The target is a DUF551 domain-containing protein.

Target sequence: MSEWISLKKERPGDEHDGRYLIIYTWSSARLNFIVEADIWLGSQFEFWGDKVSHWMLLPEPPDA

Starting antibody Fv: VH: QVQLVQSGAEVKKPGSSVKVSCKASGGYYLIFVISWVRQAPGQGLEYLGWISMLNGETKYNEKFKGRVTITADKSTSTAYMELSSLRSEDTAVYYCARSLAFHDGRFSSFYWGQGTMVTVSS VL: DVVMTQSPLSLPVTLGQPASISCRSSQSLLDDEGNTVLYWFQQRPGQSPRRLIYKVSNRYSGVPDRFSGSGSGTDFTLKISRVEAEDVGVYYCMQGLQGPLTFGQGTKLEIK

In silico complex, binder last:
């Protein structure tokens, strides 16, 4: 079962470069934390950047 | 690294259809959206539409609505773009690209496939 | 649709000299999260486009630091501080704020 991983404790490894991960990130528009997907670029997430606090692997997709 | 591998070049006659494939590898369920973009010789990039690999939702550039059909096969991680009623001006390199489409309409940047040349000539 | 306009469309540059490419959008690319959703791509001759810059000014991994992006609102600039032979190609801006996704016309950079 996937669990949230704090970016302060562990960054995504190189095997995730260019791949989507599930993130827990601050949304200024919603004034709350939200769950999103974003691309790990090796040093930061492409869209949400430094607003991201946690990450986890994408779950298996539901069956068709 | 995720790779997008497209089907080979095609030569088509006006009035026919073409179906280009785009297979994602090395990052299987990490592909949320496959977008299709074309480039006529010596011209710029033109967006065609996208498909979600998770749920099959599509959205098309209205310029091509009625002629373009985008589909997906989740079991093979492959997206398809079919363009019908081909004209000589449809001669172009057709690219697929991986992106994330956020629910509020924004898009992440593209990771591009190698392109597929489609030539429409009599 | 958001119209993206690049200038110049053709940019001959002496090797080792700077280059500057302008991109203007028909409306602001600022979203409600404070992101300006503007990307730059490089297309070398005979190749597919490759990512250069995301969100105006952020370089993708592997992009040399001689490439820089700037701008806000509707006006954006891609700069190359010292043009090298490998920089020959066509440069595109793209907005990702809303569909349909739209590109600038492209700027062809050549060594003169």
């Amino acid at each position: 079962m996937s669990e949230w991983i704090s970016l302060k404790k562990e960054r995504p490894g190189d095997e995730h470069d260019g791949r989507y991960l599930i993130i827990y990130t601050w949304s200024s528009a919603r004034l709350n934390f939200i769950v999103e997907a974003d691309i790990w670029l090796g040093s930061q997430f492409e869209f949400w950047g430094d607003k991201v606090s946690h990450w986890m692997l994408l779950p298996e997709p539901p069956d068709a | 690294q995720v790779q997008l591998v497209q089907s080979g070049a095609e030569v088509k006659k006006p009035g026919s259809s073409v179906k280009v494939s785009c297979k994602a590898s090395g990052g299987y369920y990490l592909i949320f959206v496959i977008s299709w973009v074309r480039q006529a010789p010596g011209q710029g990039l033109e967006y065609l539409g996208w498909i979600s690999m998770l749920n099959g939702e599509t959205k098309y550039n209205e310029k091509f609505k009625g002629r373009v059909t985008i589909t997906a096969d989740k079991s093979t991680s492959t997206a398809y773009m079919e363009l019908s009623s081909l004209r000589s001006e449809d001669t172009a390199v057709y690219y697929c690209a991986r992106s994330l489409a956020f629910h509020d309409g924004r898009f992440s940047s593209f990771y591009w496939g190698q392109g597929t040349m489609v030539t429409v000539s009599s | 649709d958001v119209v993206m306009t690049q200038s110049p469309l053709s940019l001959p540059v002496t090797l080792g000299q700077p280059a500057s490419i302008s991109c203007r959008s028909s409306q602001s690319l600022l979203d409600d999260e404070g992101n300006t959703v503007l990307y730059w791509f490089q297309q070398r001759p005979g190749q597919s486009p490759r990512r250069l810059i995301y969100k105006v000014s952020n370089r993708y991994s592997g992009v040399p630091d001689r490439f820089s992006g700037s701008g806000s609102g509707t006006d954006f600039t891609l700069k190359i501080s010292r043009v090298e032979a490998e920089d020959v190609g066509v440069y595109y801006c793209m907005q990702g704020l809303q569909g349909p996704l739209t590109f600038g016309q492209g700027t062809k950079l050549e060594i003169k």

All structures and effects on binding described here are a prediction model's estimates, not measurements.

The first trial combined heavy-chain F32→V + heavy-chain L100→V + light-chain E33→L (numbered sequentially along each chain), and computed binding went down sharply. In the starting design, both heavy-chain residues lay against target Y20. Light-chain E33 hydrogen-bonded to target S27 and the backbone of S28 and A29, and formed a salt bridge with target K51. The variant could not be placed reliably on the target. Leucine's side chain cannot make those polar bonds, a plausible cause, though this trial did not separate the swaps. The starting design remained the reference, the design to beat.

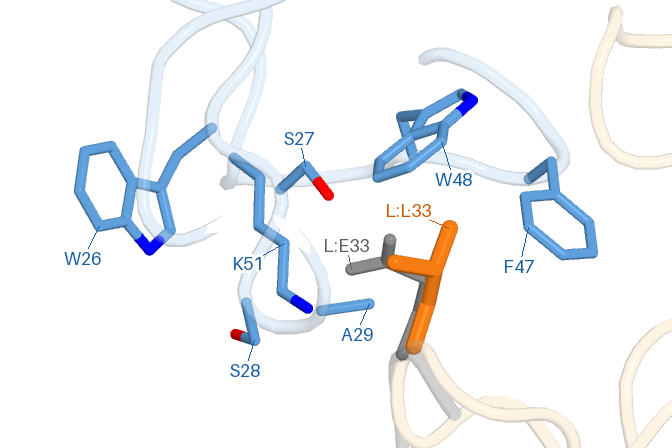
Light-chain E33→L overlaid on the starting pose, with the old side chain gray, the new one orange and target residues including S27, S28, A29 and K51 blue. Each close-up shows one of several predicted models, with close polar atoms joined by dashes; the description keeps to bonds found in a majority of the models.

Light-chain Y60→M was predicted to be harmless, with no real gain. The tyrosine had touched target L41 and hydrogen-bonded to target E46, whereas methionine found no lasting partner. Target E46 instead picked up a hydrogen bond from heavy-chain S108 and a salt bridge from light-chain R51, which may have compensated. The reference kept its tyrosine.

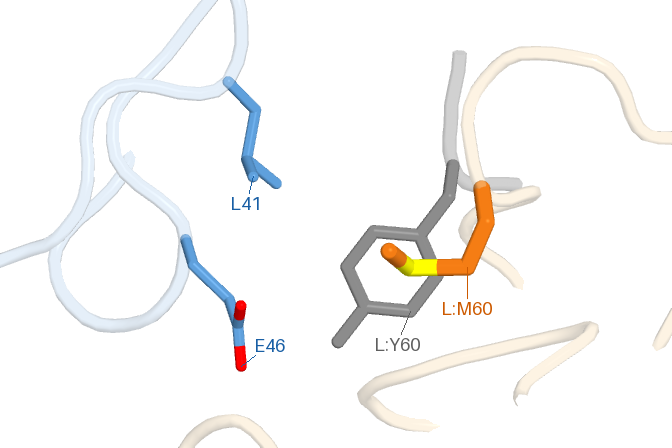
Light-chain Y60→M beside target L41 and E46.

Tried alone, heavy-chain F32→V was predicted to strengthen binding. Valine rested against target Y20, as phenylalanine had. Meanwhile, heavy-chain L100 gained a contact with target D38, and heavy-chain Y29 stopped packing against target L58. The smaller side chain may have let the neighbouring loops settle differently while still covering the ring. This variant became the reference.

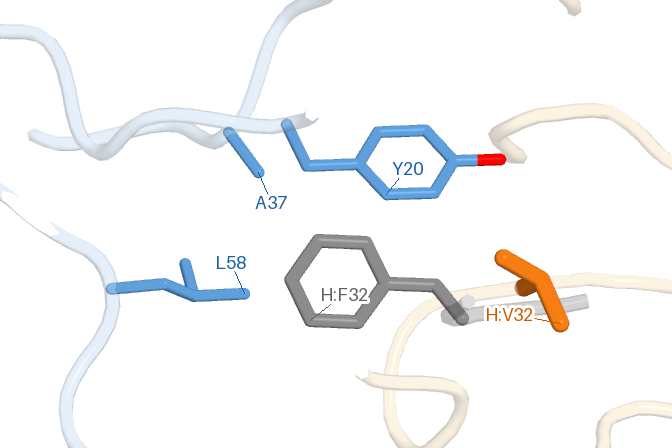
Heavy-chain F32→V with target Y20, A37 and L58.

With heavy-chain R106→I, the modelled interface deteriorated. Both side chains lay against target F47, and heavy-chain H103 even gained a contact with that ring, so the contacts alone did not explain the drop. Arginine's flat, positively charged tip may suit an aromatic ring better than a branched hydrocarbon does.

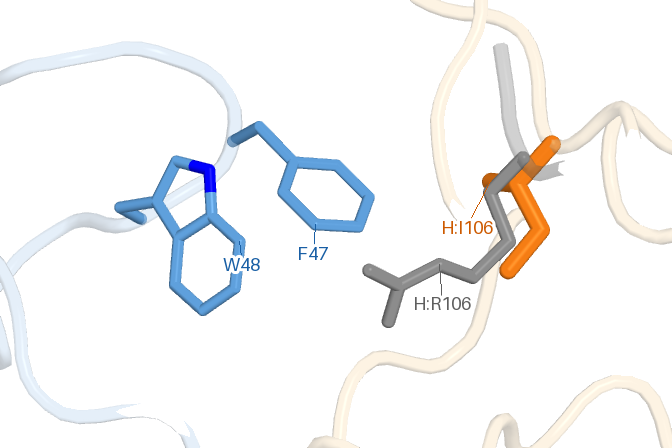
Heavy-chain R106→I next to target F47 and W48.

Heavy-chain S108→R ranked lower than the reference. Serine had only grazed target E46, while arginine reached target F47. However, heavy-chain F102 lost its own contact with that ring, and light-chain E33 lost its salt bridge to target K51. The long side chain probably crowded an already occupied site.

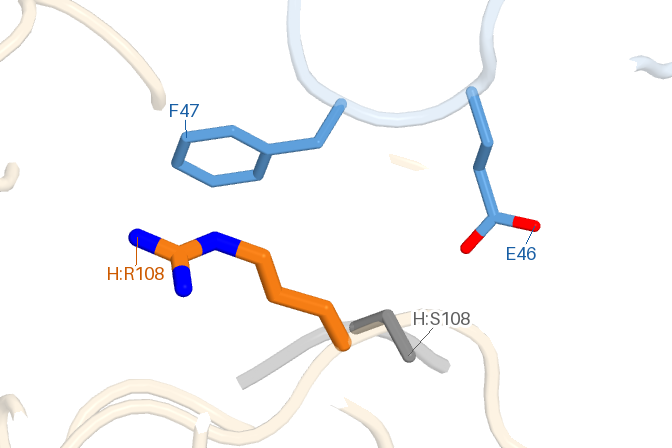
Heavy-chain S108→R near target E46 and F47.

The next trial, light-chain E33→T, was predicted to weaken binding greatly. Glutamate had held target S27, S28, A29, W48 and K51 through a mix of polar bonds and packing. With threonine, no dependable bound arrangement emerged. Threonine is polar but short, branched and uncharged, which suggests that a hydroxyl could not stand in for the carboxylate.

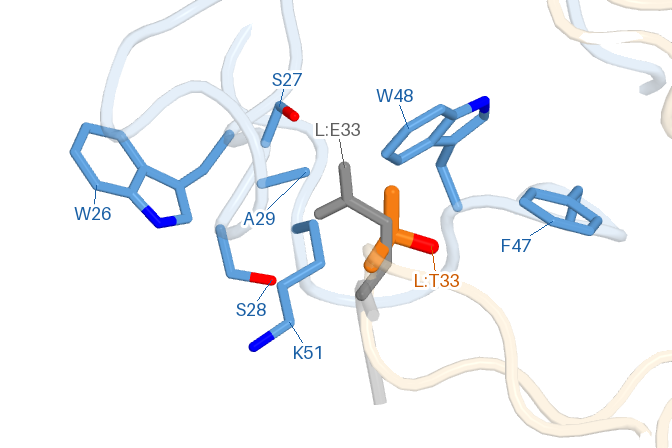
Light-chain E33→T among target S27, S28, A29, W48 and K51.

At the same position, light-chain E33→D sent computed binding up. Aspartate preserved the hydrogen bonds to target S27 and the backbone of S28 and A29, the packing against target W48, and the bond from its own backbone to target K51. The salt bridge to that lysine disappeared, so it was apparently dispensable, and heavy-chain L100 gained a contact with target A37. A shorter, less flexible acid may hold the same hydrogen bonds at less cost. The swap joined heavy-chain V32 in the reference.

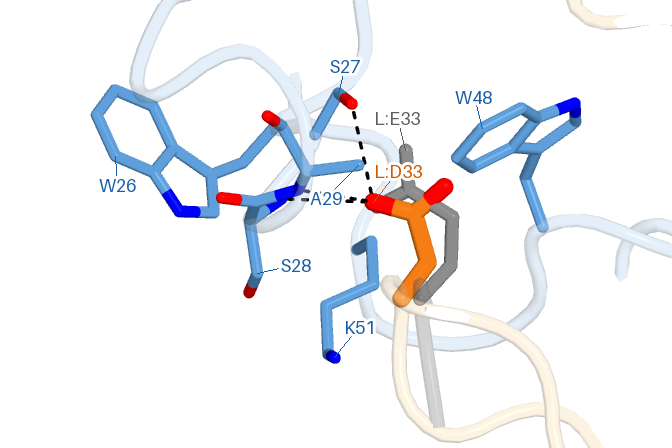
Light-chain E33→D with target S27, S28, A29, W48 and K51.

Heavy-chain R106→M was predicted to be very harmful. Methionine still touched target F47, but heavy-chain Y111 let go of target I39 and E46, and heavy-chain V2 left target Y20. A new bond from the backbone of heavy-chain S109 to target E46 evidently did not make up for this. As with isoleucine, a hydrophobic contact seemed to supply only part of what arginine offered.

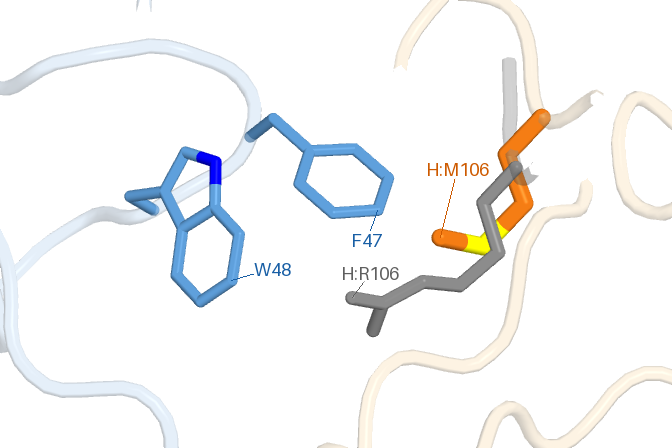
Heavy-chain R106→M beside target F47 and W48.

The combination heavy-chain R98→L + light-chain D33→L + light-chain Y39→L ranked far lower. In the reference, heavy-chain R98 hydrogen-bonded to target Y20, light-chain D33 held the target's S27 to A29 stretch, and light-chain Y39 just brushed target F47. The variant had no convincing position on the target. Losing the acid fitted the earlier results at light-chain position 33, but either of the other swaps could have contributed.

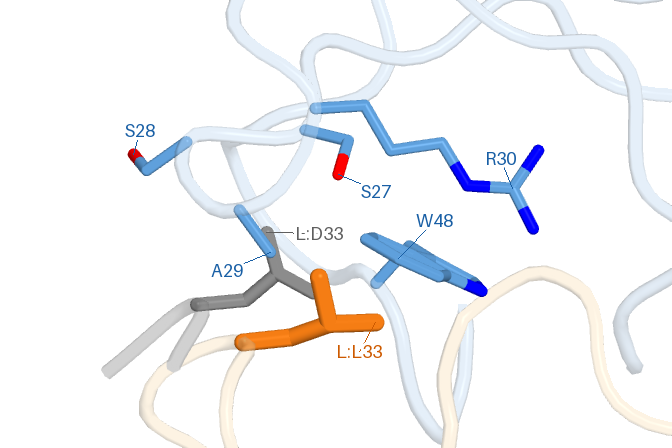
Light-chain D33→L overlaid on the reference pose, near target S27, S28, A29, R30 and W48.

Computed binding went down with heavy-chain V32→Y + F102→N + R106→H. Tyrosine made only glancing contact with target Y20, where valine had packed. Asparagine merely skimmed target E36, F47 and W48, whereas phenylalanine had pressed against both aromatics. Histidine kept the contact with target F47. Among other shifts, heavy-chain Y111 lost its hydrogen bond to target E46. Thinner packing on the aromatic residues was a likely cause, though no single swap could be blamed.

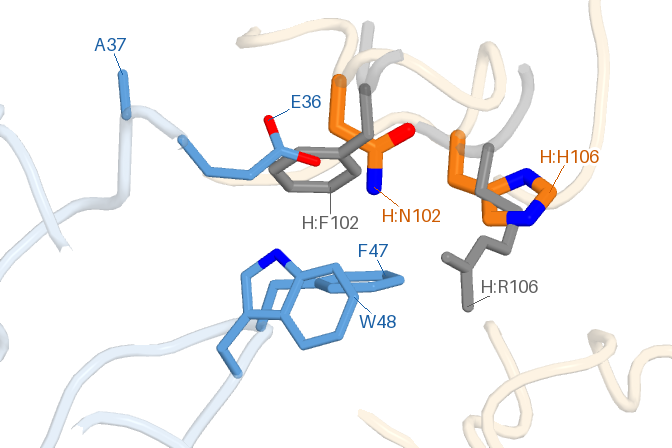
Heavy-chain F102→N + R106→H with target E36, A37, F47 and W48.

Heavy-chain Y29→F left computed binding about level. This tyrosine had touched target L58, P59 and P61 in the starting design, but it had no stable contact in the current reference, and neither did phenylalanine. Removing an unengaged hydroxyl presumably cost little. The swap was not kept.

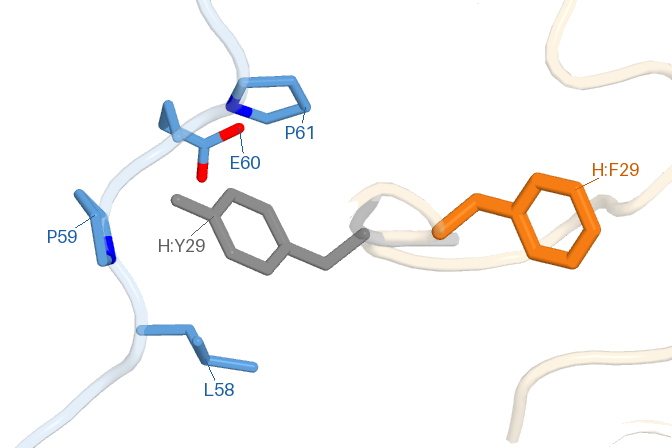
Heavy-chain Y29→F and target L58, P59, E60 and P61.

The modelled interface deteriorated badly with light-chain K55→F. Lysine had lain along target F47 and donated a hydrogen bond to its backbone, while the phenylalanine variant could not be positioned with any certainty. Pairing two rings can look attractive, but this site probably needed a slender side chain ending in a hydrogen-bond donor.

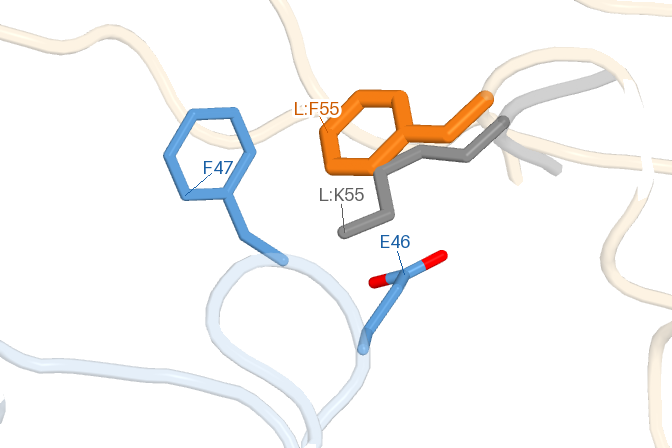
Light-chain K55→F next to target E46 and F47.

Heavy-chain F102→L + heavy-chain F110→L + light-chain N35→I was predicted to be helpful. At heavy-chain position 102, leucine kept the contact with target F47 and traded target W48 for E36. Light-chain I35 reached target F47, W48 and K51, where asparagine had met only F47. Heavy-chain position 110 had no consistent target contact before or after. Elsewhere, heavy-chain H103 met target I34, light-chain Y54 packed against target Q44, and light-chain D32 formed a backbone-to-backbone hydrogen bond with target A29. Better hydrophobic fit around the target's aromatics is a reasonable inference, but the swaps were not tried separately. All three entered the reference.

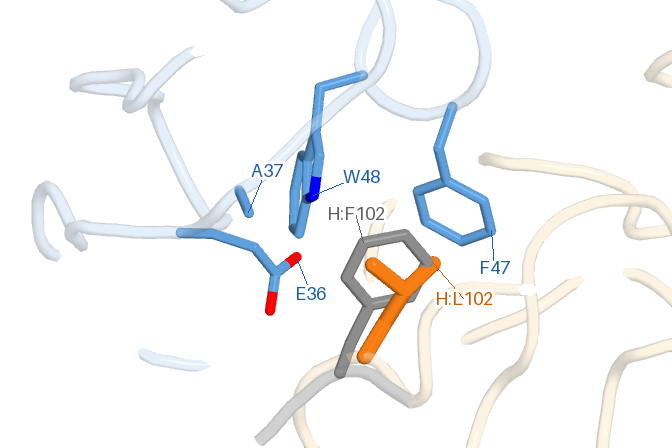
Heavy-chain F102→L among target E36, A37, F47 and W48.

Heavy-chain Y111→F was predicted to weaken binding. Tyrosine had leaned on target I39 and hydrogen-bonded to target E46. Phenylalanine held neither contact, and heavy-chain Y28 also slipped off target L58. Unlike the hydroxyl of heavy-chain Y29, this one had a partner, and its bond may have kept the ring in place.

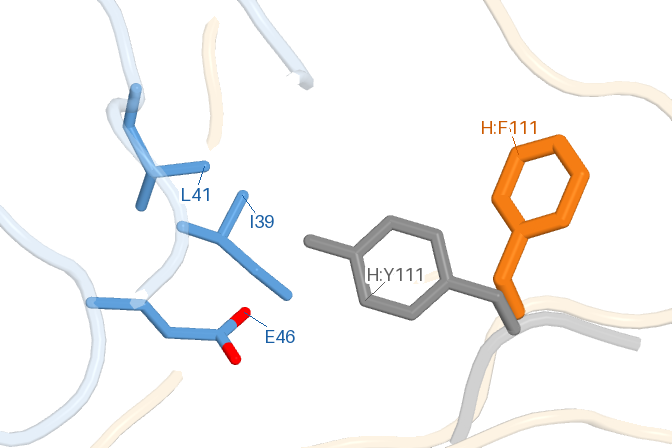
Heavy-chain Y111→F near target I39, L41 and E46.

Heavy-chain Y28→S ranked about even with the reference and was not carried forward. Tyrosine had covered target L58 and P61, while serine touched target Y20 instead. Either the new contact offset the loss, or that patch of the target contributed little.

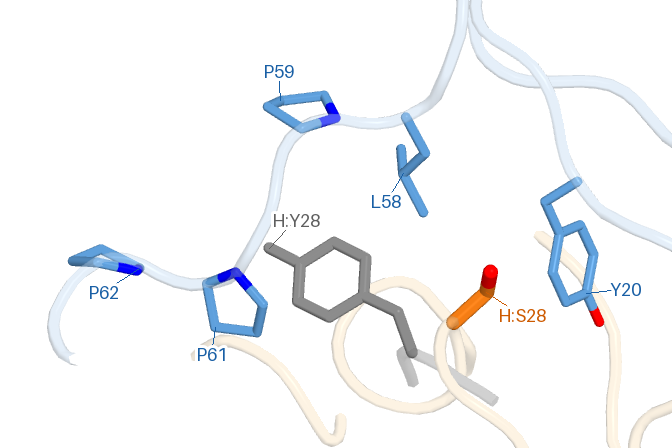
Heavy-chain Y28→S with target Y20, L58, P59 and P61.

With heavy-chain V32→F + L102→H + D104→G, computed binding hardly moved. Phenylalanine met target Y20 as valine had. Histidine retained leucine's contacts with target E36 and F47 and added a hydrogen bond to E36, while glycine gave up aspartate's salt bridge to target R30. Light-chain K55 also gained packing against target E46. Since valine had earlier outranked phenylalanine, gains and losses may have cancelled. The reference stayed as it was.

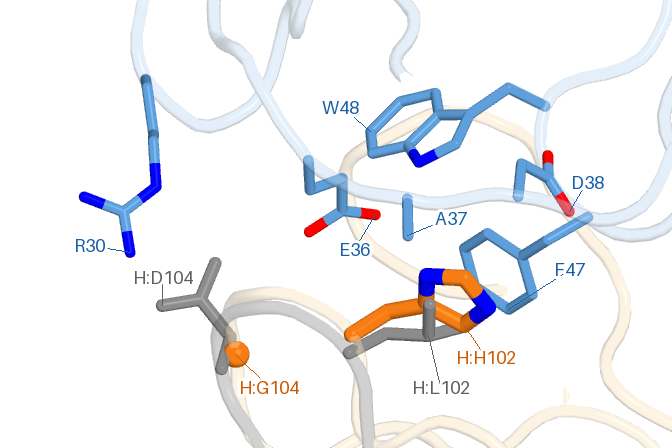
Heavy-chain L102→H + D104→G beside target R30, E36, F47 and W48.

The best design overall carried heavy-chain F32→V + F102→L + F110→L and light-chain E33→D + N35→I. It ranked far higher than the start, and its interface was predicted with confidence.

Final sequence: VH: QVQLVQSGAEVKKPGSSVKVSCKASGGYYLIVVISWVRQAPGQGLEYLGWISMLNGETKYNEKFKGRVTITADKSTSTAYMELSSLRSEDTAVYYCARSLALHDGRFSSLYWGQGTMVTVSS VL: DVVMTQSPLSLPVTLGQPASISCRSSQSLLDDDGITVLYWFQQRPGQSPRRLIYKVSNRYSGVPDRFSGSGSGTDFTLKISRVEAEDVGVYYCMQGLQGPLTFGQGTKLEIK

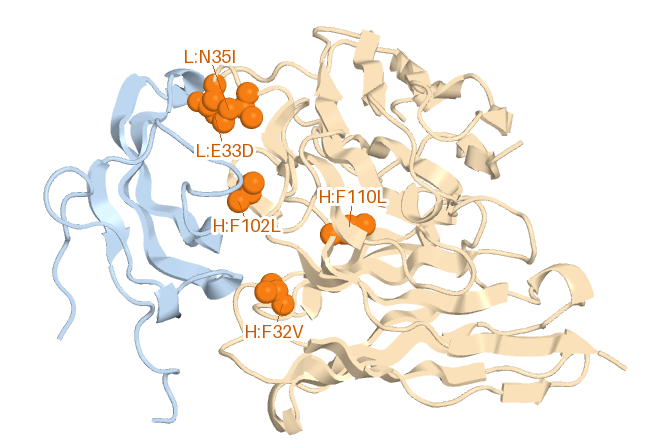
The whole final complex, with the target pale blue, the binder pale orange and the side chains that differ from the start as orange spheres.

For this target, the predictions favored an acid at light-chain position 33, preferably aspartate, to hydrogen-bond with the target's S27 to A29 stretch. Around target F47 and W48, they favored medium-sized hydrophobic side chains, light-chain I35 and heavy-chain L102, although these were supported only as a set with heavy-chain L110. They also favored two long, positively charged residues against target F47: heavy-chain R106 and light-chain K55, the latter bonding to the target's backbone.

Target Y20 was best served by a compact valine at heavy-chain position 32, alongside packing from heavy-chain L100 and a hydrogen bond from heavy-chain R98. Target I39 and E46 called for tyrosine at heavy-chain position 111, hydroxyl included. Heavy-chain positions 28 and 29 and light-chain position 60 tolerated the swaps tried.

The predictions argued against removing the light-chain carboxylate at position 33, crowding target F47 from heavy-chain position 108, or replacing heavy-chain R106, heavy-chain Y111 or light-chain K55 with purely hydrophobic residues. Even beside the target's aromatic rings, modelled binding often depended on side chains that combined packing with a polar or charged tip.